Interviewer: The target is a Clostridia protein containing the C-terminal domain of sporulation initiation factor Spo0A. Its sequence: MHRLYYYFANTGFYDLLPAAMQLAIELGYSPEEMIEAVCKVADKARHYPPTKNRAAWFATVFREKLGEARAEMLAIKKRRLL

The starting antibody Fv: VH: QVELVQSGAEVKKPGESLKISCKGSGYTEILDVVGWVRQAPGKGLEWMGIIIIDKSIIRYSPSFQGQVTISADKSISTAYLQWSSLKASDTAMYYCATDDSDNTDEEYWGQGTLVTVSS VL: DIALTQPASVSGSPGQSITISCTGTSSYVVDLDSVSWYQQHPGKAPKLMIYDVSKRPSGVSNRFSGSKSGNTASLTISGLQAEDEADYYCSSYSDSENAYVFGGGTKLTVL

Modelled complex:
């Protein structure tokens, strides 16, 4: 999806998109959850940047942020605002 | 009862910034969640996004992500919608809405803020 | 690419019943258990009439009822009154977009 490529490029993780797609597909996450997750990874990297093995760091943090993105989606559905 | 009061109408030029507000009032209410809805002149309703203030959760419609910023200041029961660079296509009525966190059968809407963007 | 399709207009006479449909398209995954209906009079904010398919908020007349069947939700207004003349929108959560969406709206005319 064009939006998925755009956000991975803009966050500086475009080189890791193939691995991120594989991980998200294996775990059953959507492209929109991947977009939210990579934005959260970028925010964490701003505060706690990787110093060694950037790809392994990304895989760990991205998996965590996928779970957070799904939890946020479920909280929004529960509110039923609108 | 809970009442949402939105900031006044705005007339802007393309490229200008804007921040509009949605303030909750009522003697017992804390603003917990705010949704934003757009309605262009003569058009239908469009869901823009939501903020759940106490959980620090913000979700945008894909159509509006990157186009606007939703935020809040809990200390004054106020939510915000802002643009860094307005476009003519941003001309619309903007509504905020909230609910009761424990009971979703009551929904409260602001009066709307008309934003006009023209040269 | 519309996630929820509504008829553009419907009409009825006072005292009659009318039904407004809201149909999910096959290319979107819409949560049919989260369907809401809104009424909007000209120049006014929308008002929630039905949530979770068929539940009415306090203060909403029991003349308004909601249902679903298959991929279509319906709003039924019985005992139609002049004040029911308004625009009506359905809304639902789209799982494919992880966001709420509105239908295009239906103008109800009371003849």
């Amino acid at each position: 999806m064009h939006r998925l490529y755009y956000y991975f490029a803009n966050t500086g993780f475009y080189d890791l998109l193939p691995a991120a797609m594989q991980l998200a597909i294996e775990l059953g996450y959507s492209p929109e959850e991947m977009i939210e997750a990579v934005c959260k990874v970028a925010d964490k990297a701003r505060h706690y940047p990787p110093t060694k093995n950037r790809a392994a760091w990304f895989a760990t943090v991205f998996r965590e942020k996928l779970g957070e993105a799904r939890a946020e989606m479920l909280a929004i559905k529960k509110r039923r605002l609108l | 009862q809970v009442e949402l009061v939105q900031s006044g109408a705005e007339v802007k030029k393309p490229g200008e910034s804007l921040k509009i507000s949605c303030k909750g009032s009522g003697y017992t209410e804390i603003l917990d969640v705010v949704g934003w809805v757009r309605q262009a002149p003569g058009k239908g309703l469009e869901w823009m996004g939501i903020i759940i203030i106490d959980k620090s959760i913000i979700r945008y419609s894909p159509s509006f992500q990157g186009q606007v910023t939703i935020s809040a200041d809990k200390s004054i029961s106020t939510a915000y919608l802002q643009w860094s660079s307005l476009k003519a296509s941003d001309t619309a009525m903007y509504y905020c809405a909230t609910d009761d966190s424990d009971n979703t059968d009551e929904e409260y809407w602001g009066q709307g803020t008309l934003v006009t963007v023209s040269s | 690419d519309i996630a929820l399709t509504q008829p553009a207009s419907v009409s009825g006479s006072p005292g009659q019943s009318i039904t407004i449909s809201c149909t999910g398209t096959s290319s979107y995954v819409v949560d049919l258990d989260s369907v809401s209906w809104y009424q909007q009079h000209p120049g006014k904010a929308p008002k929630l009439m039905i949530y979770d398919v068929s539940k009415r908020p306090s203060g909403v007349s029991n003349r308004f009822s909601g249902s679903k069947s298959g991929n279509t939700a319906s709003l039924t207004i019985s005992g139609l009154q002049a004040e029911d003349e308004a625009d009506y929108y359905c809304s639902s959560y789209s799982d494919s977009e992880n966001a709420y969406v509105f239908g295009g709206g239906t103008k109800l005319t009371v003849l």

Where do they meet?

Designer: At the target's last helix and tail. Its Ile76 lies against VH Ile50, Ile52 and Ile57, its Leu81 against VH Val33 and Ile50, and its terminal Leu82 among framework residues of both chains. Target Arg79 forms salt bridges with VH Asp32 and Asp99, and target Lys77 with VL Asp31 and Asp95. Numbering is sequential along each chain. All structures and binding effects here are computed predictions, not measurements.

Interviewer: What happens to affinity in the first step, which swaps VH isoleucine 52 to threonine?

Designer: Predicted affinity falls sharply. In CDR-H2, Ile52 rests against target Ala75 and Ile76. The variant has no reliable pose, but a smaller, more polar side chain probably covers that hydrophobic patch poorly. The starting design remains the incumbent, the best so far and the basis for the next swap.

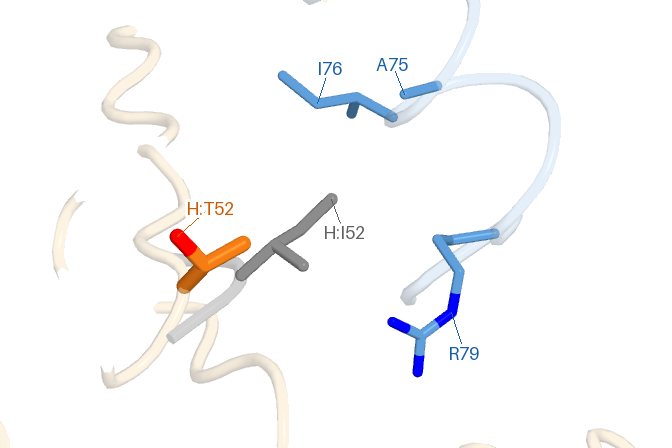
VH isoleucine 52 to threonine, with the old side chain gray, the new one orange, and target Ala75, Ile76 and Arg79 blue. Dashes in these pictures mark polar contacts in a single prediction; the text goes by what most predictions agree on, which may be fewer bonds.

Interviewer: Does binding rise after VL aspartate 95 to lysine with VL tyrosine 100 to glutamine?

Designer: No, it is predicted to fall steeply. In CDR-L3, Asp95 pairs with target Lys77, while Tyr100 hydrogen-bonds to that lysine's backbone and touches target Ile76 and Arg80. The new contacts are uncertain. Repulsion between lysines is plausible, though neither swap is isolated.

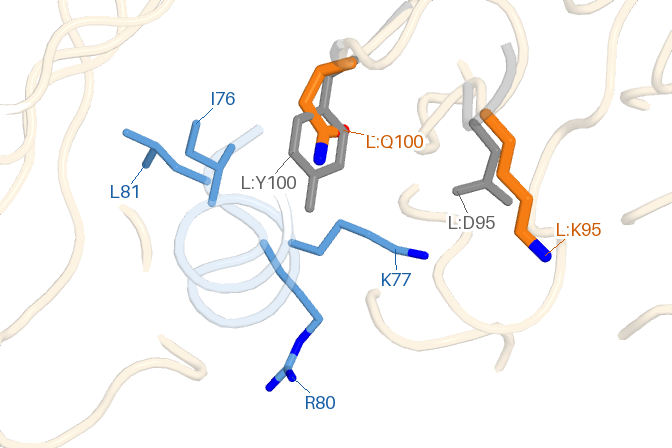
VL aspartate 95 to lysine and tyrosine 100 to glutamine, overlaid on the earlier pose near target Ile76, Lys77 and Arg80.

Interviewer: How would you categorise VH valine 33 to glutamate with VH serine 101 to tryptophan?

Designer: Strongly affinity-reducing, by prediction. Val33 in CDR-H1 sits against target Arg79 and Leu81, and Ser101 in CDR-H3 grazes that arginine. The variant cannot be placed with confidence. Charge beside a leucine or the tryptophan's bulk could be responsible.

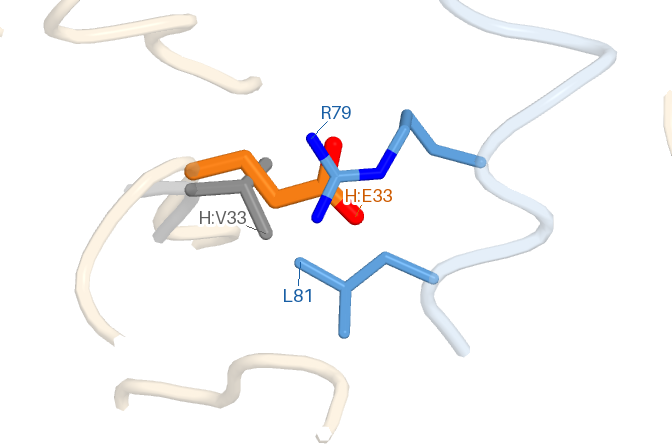
VH valine 33 to glutamate, overlaid on the earlier pose beside target Arg79 and Leu81.

Interviewer: What happens with VH glutamate 107 to aspartate?

Designer: Modelled affinity holds steady, so the incumbent stays. Glu107 in CDR-H3 touches target Leu81 and hydrogen-bonds to the backbone of target Leu82. The shorter aspartate makes no lasting contact, which suggests those interactions contribute little overall.

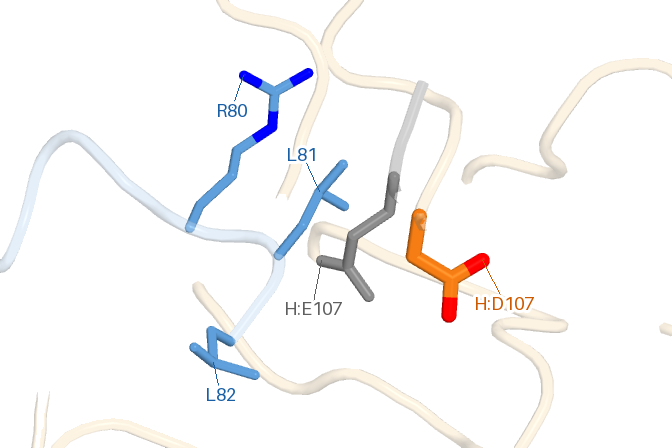
VH glutamate 107 to aspartate, near target Arg80, Leu81 and Leu82.

Interviewer: Does binding rise after VH threonine 98 to isoleucine with VL aspartate 31 to glutamate?

Designer: No, computed binding falls. VH Thr98 only brushes target Leu81, whereas Asp31 in CDR-L1 forms a salt bridge with target Lys77. Glutamate keeps the charge but adds length, which might strain that pairing. Without a dependable pose, the isoleucine remains equally suspect.

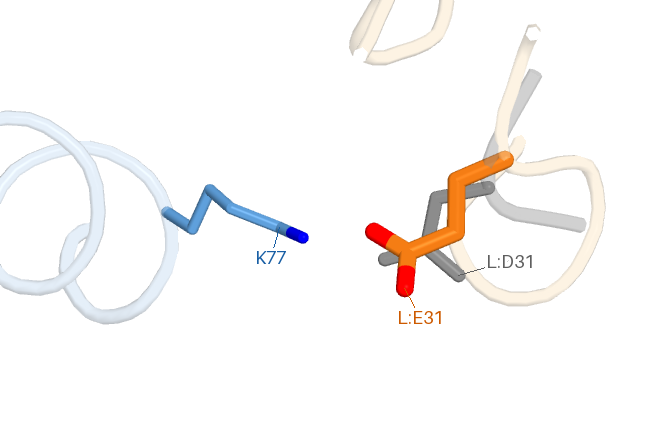
VL aspartate 31 to glutamate, beside target Lys77.

Interviewer: Categorise VL serine 91 to alanine with VL serine 96 to tyrosine.

Designer: Affinity-reducing, in the model. In CDR-L3, Ser91 hydrogen-bonds to the backbone of target Leu82, and Ser96 hardly reaches target Glu32. The new arrangement is unresolved. Alanine lacks the hydroxyl for that bond, and tyrosine may be awkward to accommodate.

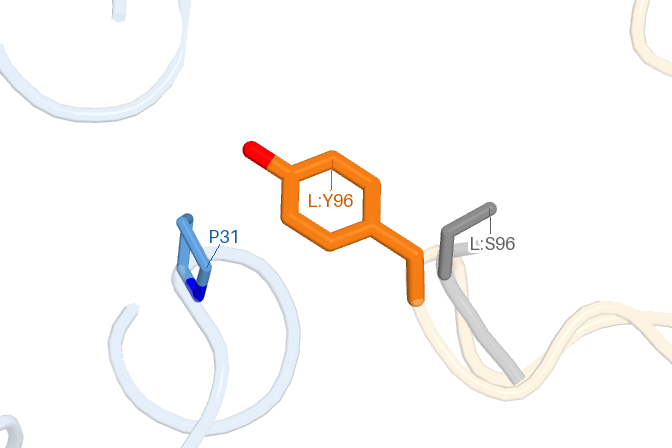
VL serine 96 to tyrosine, near target Pro31.

Interviewer: What does VH isoleucine 50 to phenylalanine do to affinity?

Designer: Predicted affinity drops a long way. Ile50 in CDR-H2 contacts both Ile76 and Leu81 of the target. Phenylalanine is also hydrophobic, yet yields no trustworthy pose. I infer that shape matters here, and that a broad, rigid ring fits less well than a branched chain.

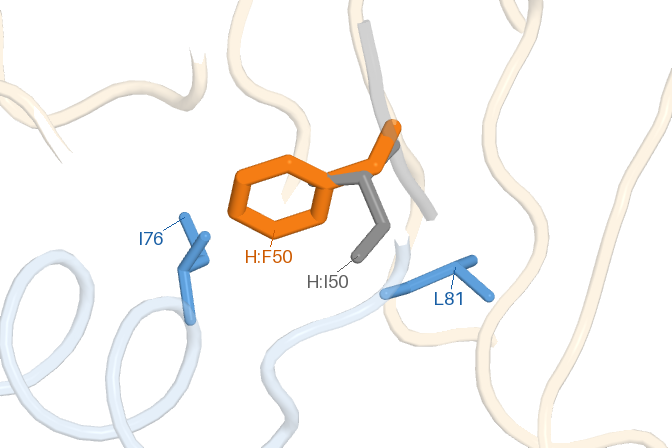
VH isoleucine 50 to phenylalanine, overlaid on the earlier pose with target Ile76 and Leu81.

Interviewer: Does binding rise with VH aspartate 32 to isoleucine and VL serine 36 to leucine?

Designer: No, it is expected to fall. Isoleucine cannot replace the salt bridge from Asp32 in CDR-H1 to target Arg79. Ser36 in CDR-L1 just skims target Leu82, where a larger residue might crowd the tail. The variant's geometry is too uncertain to choose between these explanations.

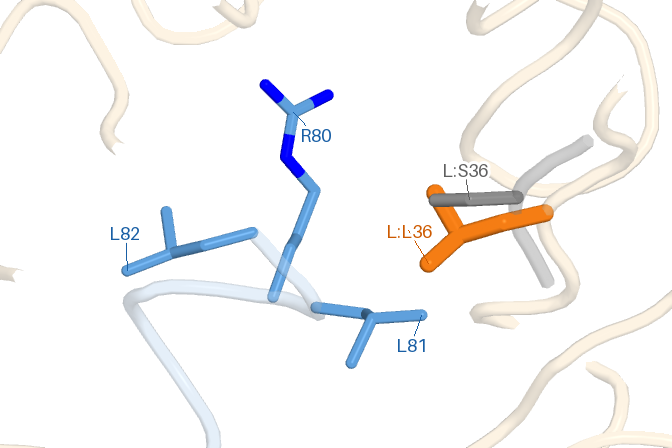
VL serine 36 to leucine, near target Arg80, Leu81 and Leu82.

Interviewer: How do you classify VH isoleucine 52 to asparagine with VH threonine 104 to aspartate?

Designer: As strongly affinity-reducing in the prediction. VH Ile52 covers target Ala75 and Ile76, while Thr104 in CDR-H3 lightly touches target Arg79 and Arg80. No clear pose emerges. The result echoes the earlier polar swap at VH 52, although the aspartate may contribute.

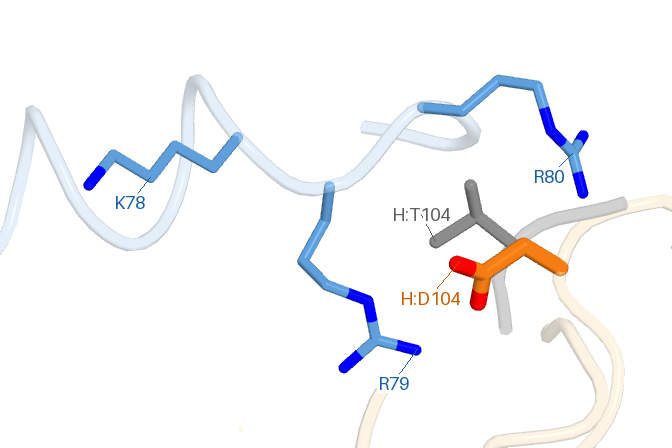
VH threonine 104 to aspartate, near target Lys78, Arg79 and Arg80.

Interviewer: What happens when the step is VH isoleucine 52 to tryptophan?

Designer: Computed affinity holds steady. Tryptophan keeps contact with target Ala75 and Ile76 and extends to target Arg79. Meanwhile, target Arg80 trades its salt bridge with VL Asp52 for one with VH Glu107. VH 52 seems to need hydrophobic surface while tolerating extra size. The starting design is still the incumbent.

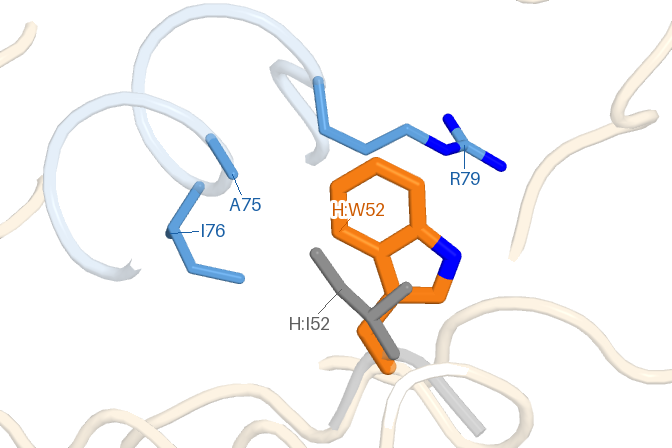
VH isoleucine 52 to tryptophan, with target Ala75, Ile76 and Arg79.

Interviewer: Categorise VL tyrosine 93 to tryptophan with VL glutamate 97 to leucine.

Designer: Affinity-enhancing, by prediction, and both CDR-L3 swaps enter the incumbent. Tyr93 leans on target Lys77, whereas Trp93 spreads across target Met73, Ile76 and Lys77, and VL Tyr100 gives up its contact with that isoleucine. VL Leu97, like the glutamate, scarcely meets target Glu32. The wider ring may cover the helix better, but removing a negative charge near that target glutamate could also help.

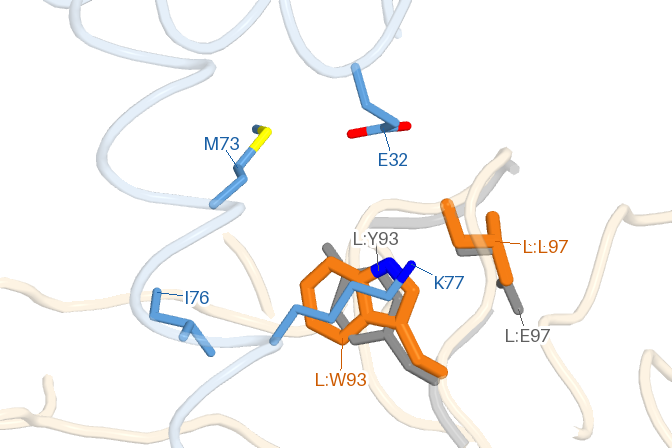
VL tyrosine 93 to tryptophan and glutamate 97 to leucine, with target Glu32, Met73, Ile76 and Lys77.

Interviewer: What happens with VH valine 33 to tryptophan and VL tryptophan 93 to aspartate?

Designer: Predicted affinity falls sharply. VH Val33 lies against target Arg79 and Leu81, where tryptophan may be too large. At VL 93, a small acid replaces the ring covering target Met73, Ile76 and Lys77. Either could hurt, and the new contacts cannot be assigned reliably.

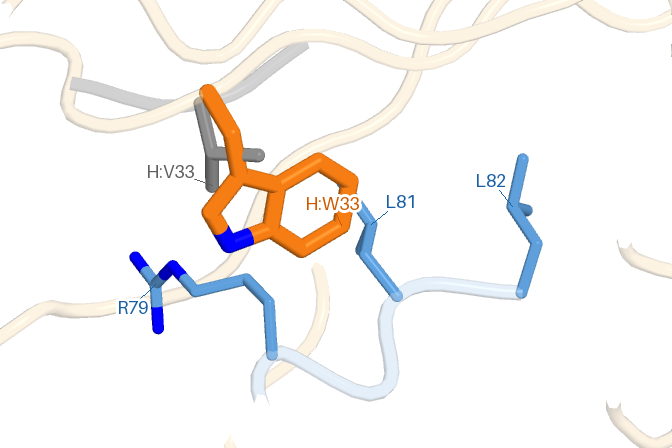
VH valine 33 to tryptophan, overlaid on the earlier pose near target Arg79, Leu81 and Leu82.

Interviewer: Does binding rise after VH valine 34 to methionine with VL tyrosine 100 to glutamine?

Designer: No, modelled binding stays flat, and neither is kept. Either residue at VH 34 only grazes target Leu81. VL Gln100 loses the tyrosine's backbone hydrogen bond to target Lys77 and its packing against target Lys77, Arg80 and Leu82, merely brushing the tail. VL Asn98 also loses a hydrogen bond to target Ser30. The contacts do not explain why this costs so little. It casts suspicion on VL Lys95 in the second step, though the background now differs.

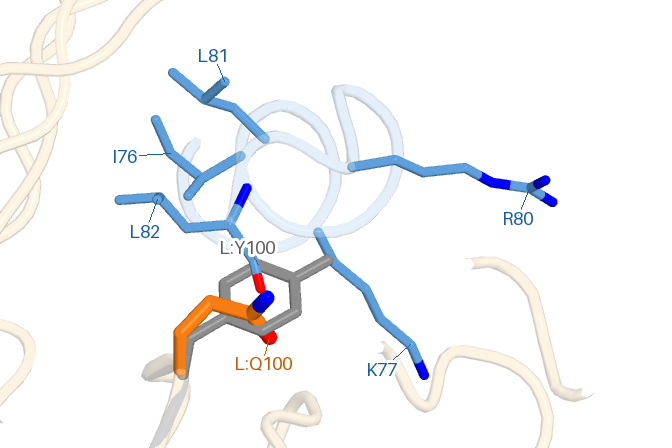
VL tyrosine 100 to glutamine, with target Ile76, Lys77, Arg80, Leu81 and Leu82.

Interviewer: Which category fits VL asparagine 98 to serine?

Designer: Affinity-enhancing, as computed, so serine joins the incumbent. This CDR-L3 position keeps its contact with target Met73 but loses the hydrogen bond to target Ser30. A backbone hydrogen bond between VH Gln65 and target Tyr7 goes too. A smaller residue may let the loop settle more easily, but the contacts do not account for the gain.

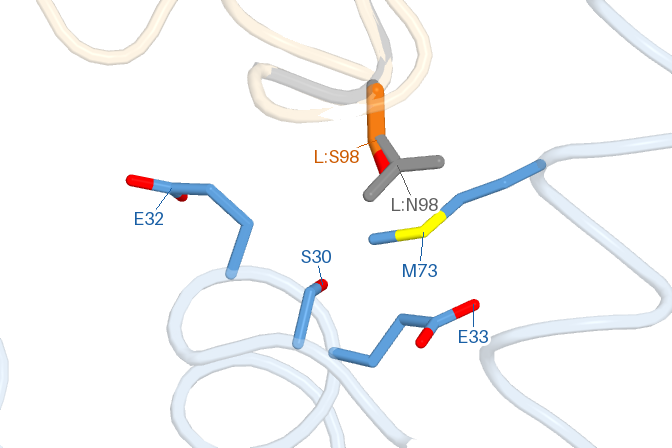
VL asparagine 98 to serine, near target Ser30, Glu32, Glu33 and Met73.

Interviewer: What does VH valine 33 to alanine do?

Designer: Expected affinity holds steady, and valine stays. Alanine still touches target Arg79 but no longer reaches target Leu81, while VH Ala97 gains contact with target Leu82. A smaller nonpolar side chain appears acceptable here.

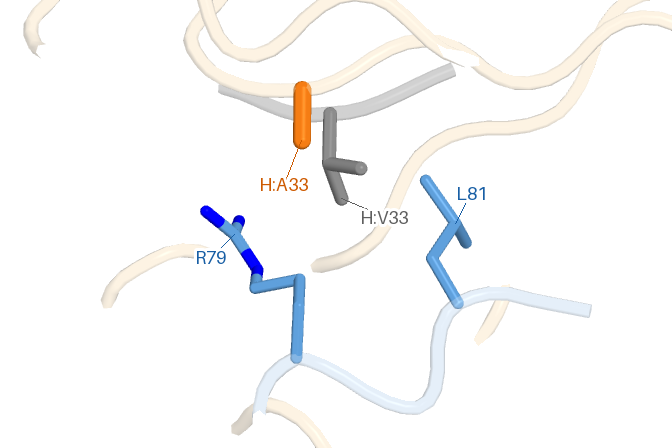
VH valine 33 to alanine, beside target Arg79 and Leu81.

Interviewer: Does binding rise after VL tryptophan 93 to lysine?

Designer: No, predicted binding falls heavily. The ring spanning target Met73, Ile76 and Lys77 is gone, and no convincing pose remains. Lysine probably offers too little flat surface while bringing positive charge to a basic stretch. This lone swap shows that the position matters in the model.

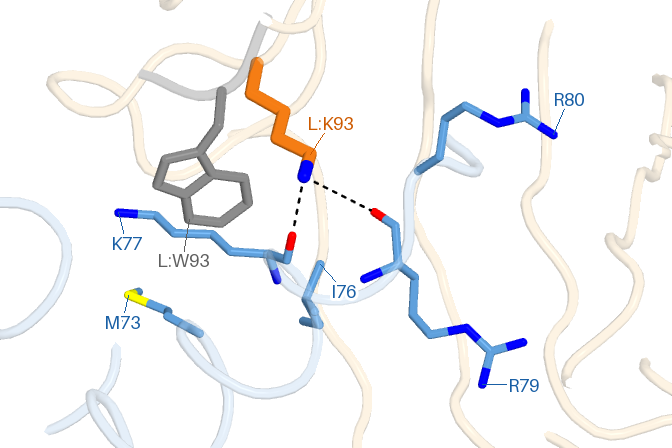
VL tryptophan 93 to lysine, with target Met73, Ile76, Lys77, Arg79 and Arg80.

Interviewer: Categorise VH threonine 104 to leucine with VL serine 94 to aspartate.

Designer: Affinity-neutral, by prediction, so the incumbent stands. VH Thr104 hydrogen-bonds to target Arg80 in the incumbent, while leucine rests against target Arg79 instead, perhaps an even trade. Neither residue at VL 94 makes a persistent target contact.

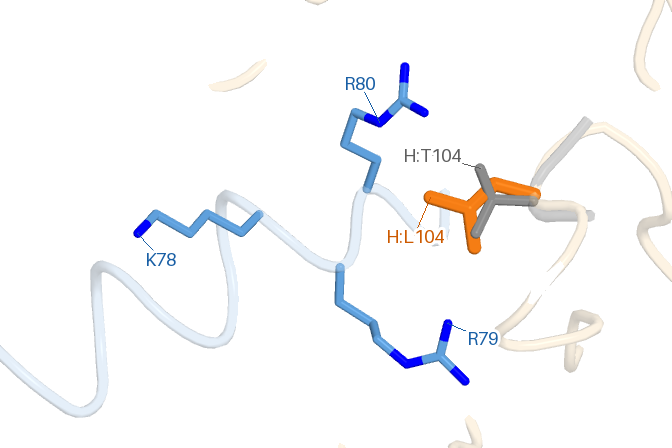
VH threonine 104 to leucine, near target Lys78, Arg79 and Arg80.

Interviewer: Which design comes out best overall?

Designer: The one carrying tyrosine 93 to tryptophan, glutamate 97 to leucine and asparagine 98 to serine, all in VL. It is predicted to bind far better than the start, with moderate confidence in its interface.

Its sequence: VH: QVELVQSGAEVKKPGESLKISCKGSGYTEILDVVGWVRQAPGKGLEWMGIIIIDKSIIRYSPSFQGQVTISADKSISTAYLQWSSLKASDTAMYYCATDDSDNTDEEYWGQGTLVTVSS VL: DIALTQPASVSGSPGQSITISCTGTSSYVVDLDSVSWYQQHPGKAPKLMIYDVSKRPSGVSNRFSGSKSGNTASLTISGLQAEDEADYYCSSWSDSLSAYVFGGGTKLTVL

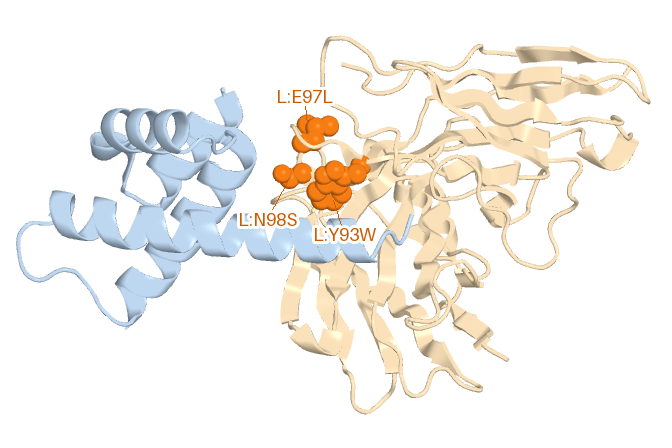
The whole final complex, with the target pale blue, the binder pale orange and side chains that differ from the start as orange spheres.

Interviewer: What does this target want from a binder?

Designer: The predictions favor hydrophobic cover around target Met73, Ile76 and Leu81: tryptophan at VL 93, isoleucine at VH 50, isoleucine or tryptophan at VH 52, and a small nonpolar residue at VH 33. They prefer serine to asparagine at VL 98, while the separate value of VL Leu97 is unknown.

The favored design also holds target Leu82 among VH Val37, Trp47 and Trp109 and VL Tyr38, with VL Ser91 bonding to its backbone. Aspartates at VH 32 and 99 meet target Arg79, and those at VL 31 and 95 meet target Lys77, although these are either untested or changed only in paired swaps.

The clearest things to avoid are a small polar residue at VH 52, phenylalanine at VH 50 and lysine at VL 93. More tentatively, the predictions disfavor charge or bulk at VH 33 and any disturbance of those aspartates.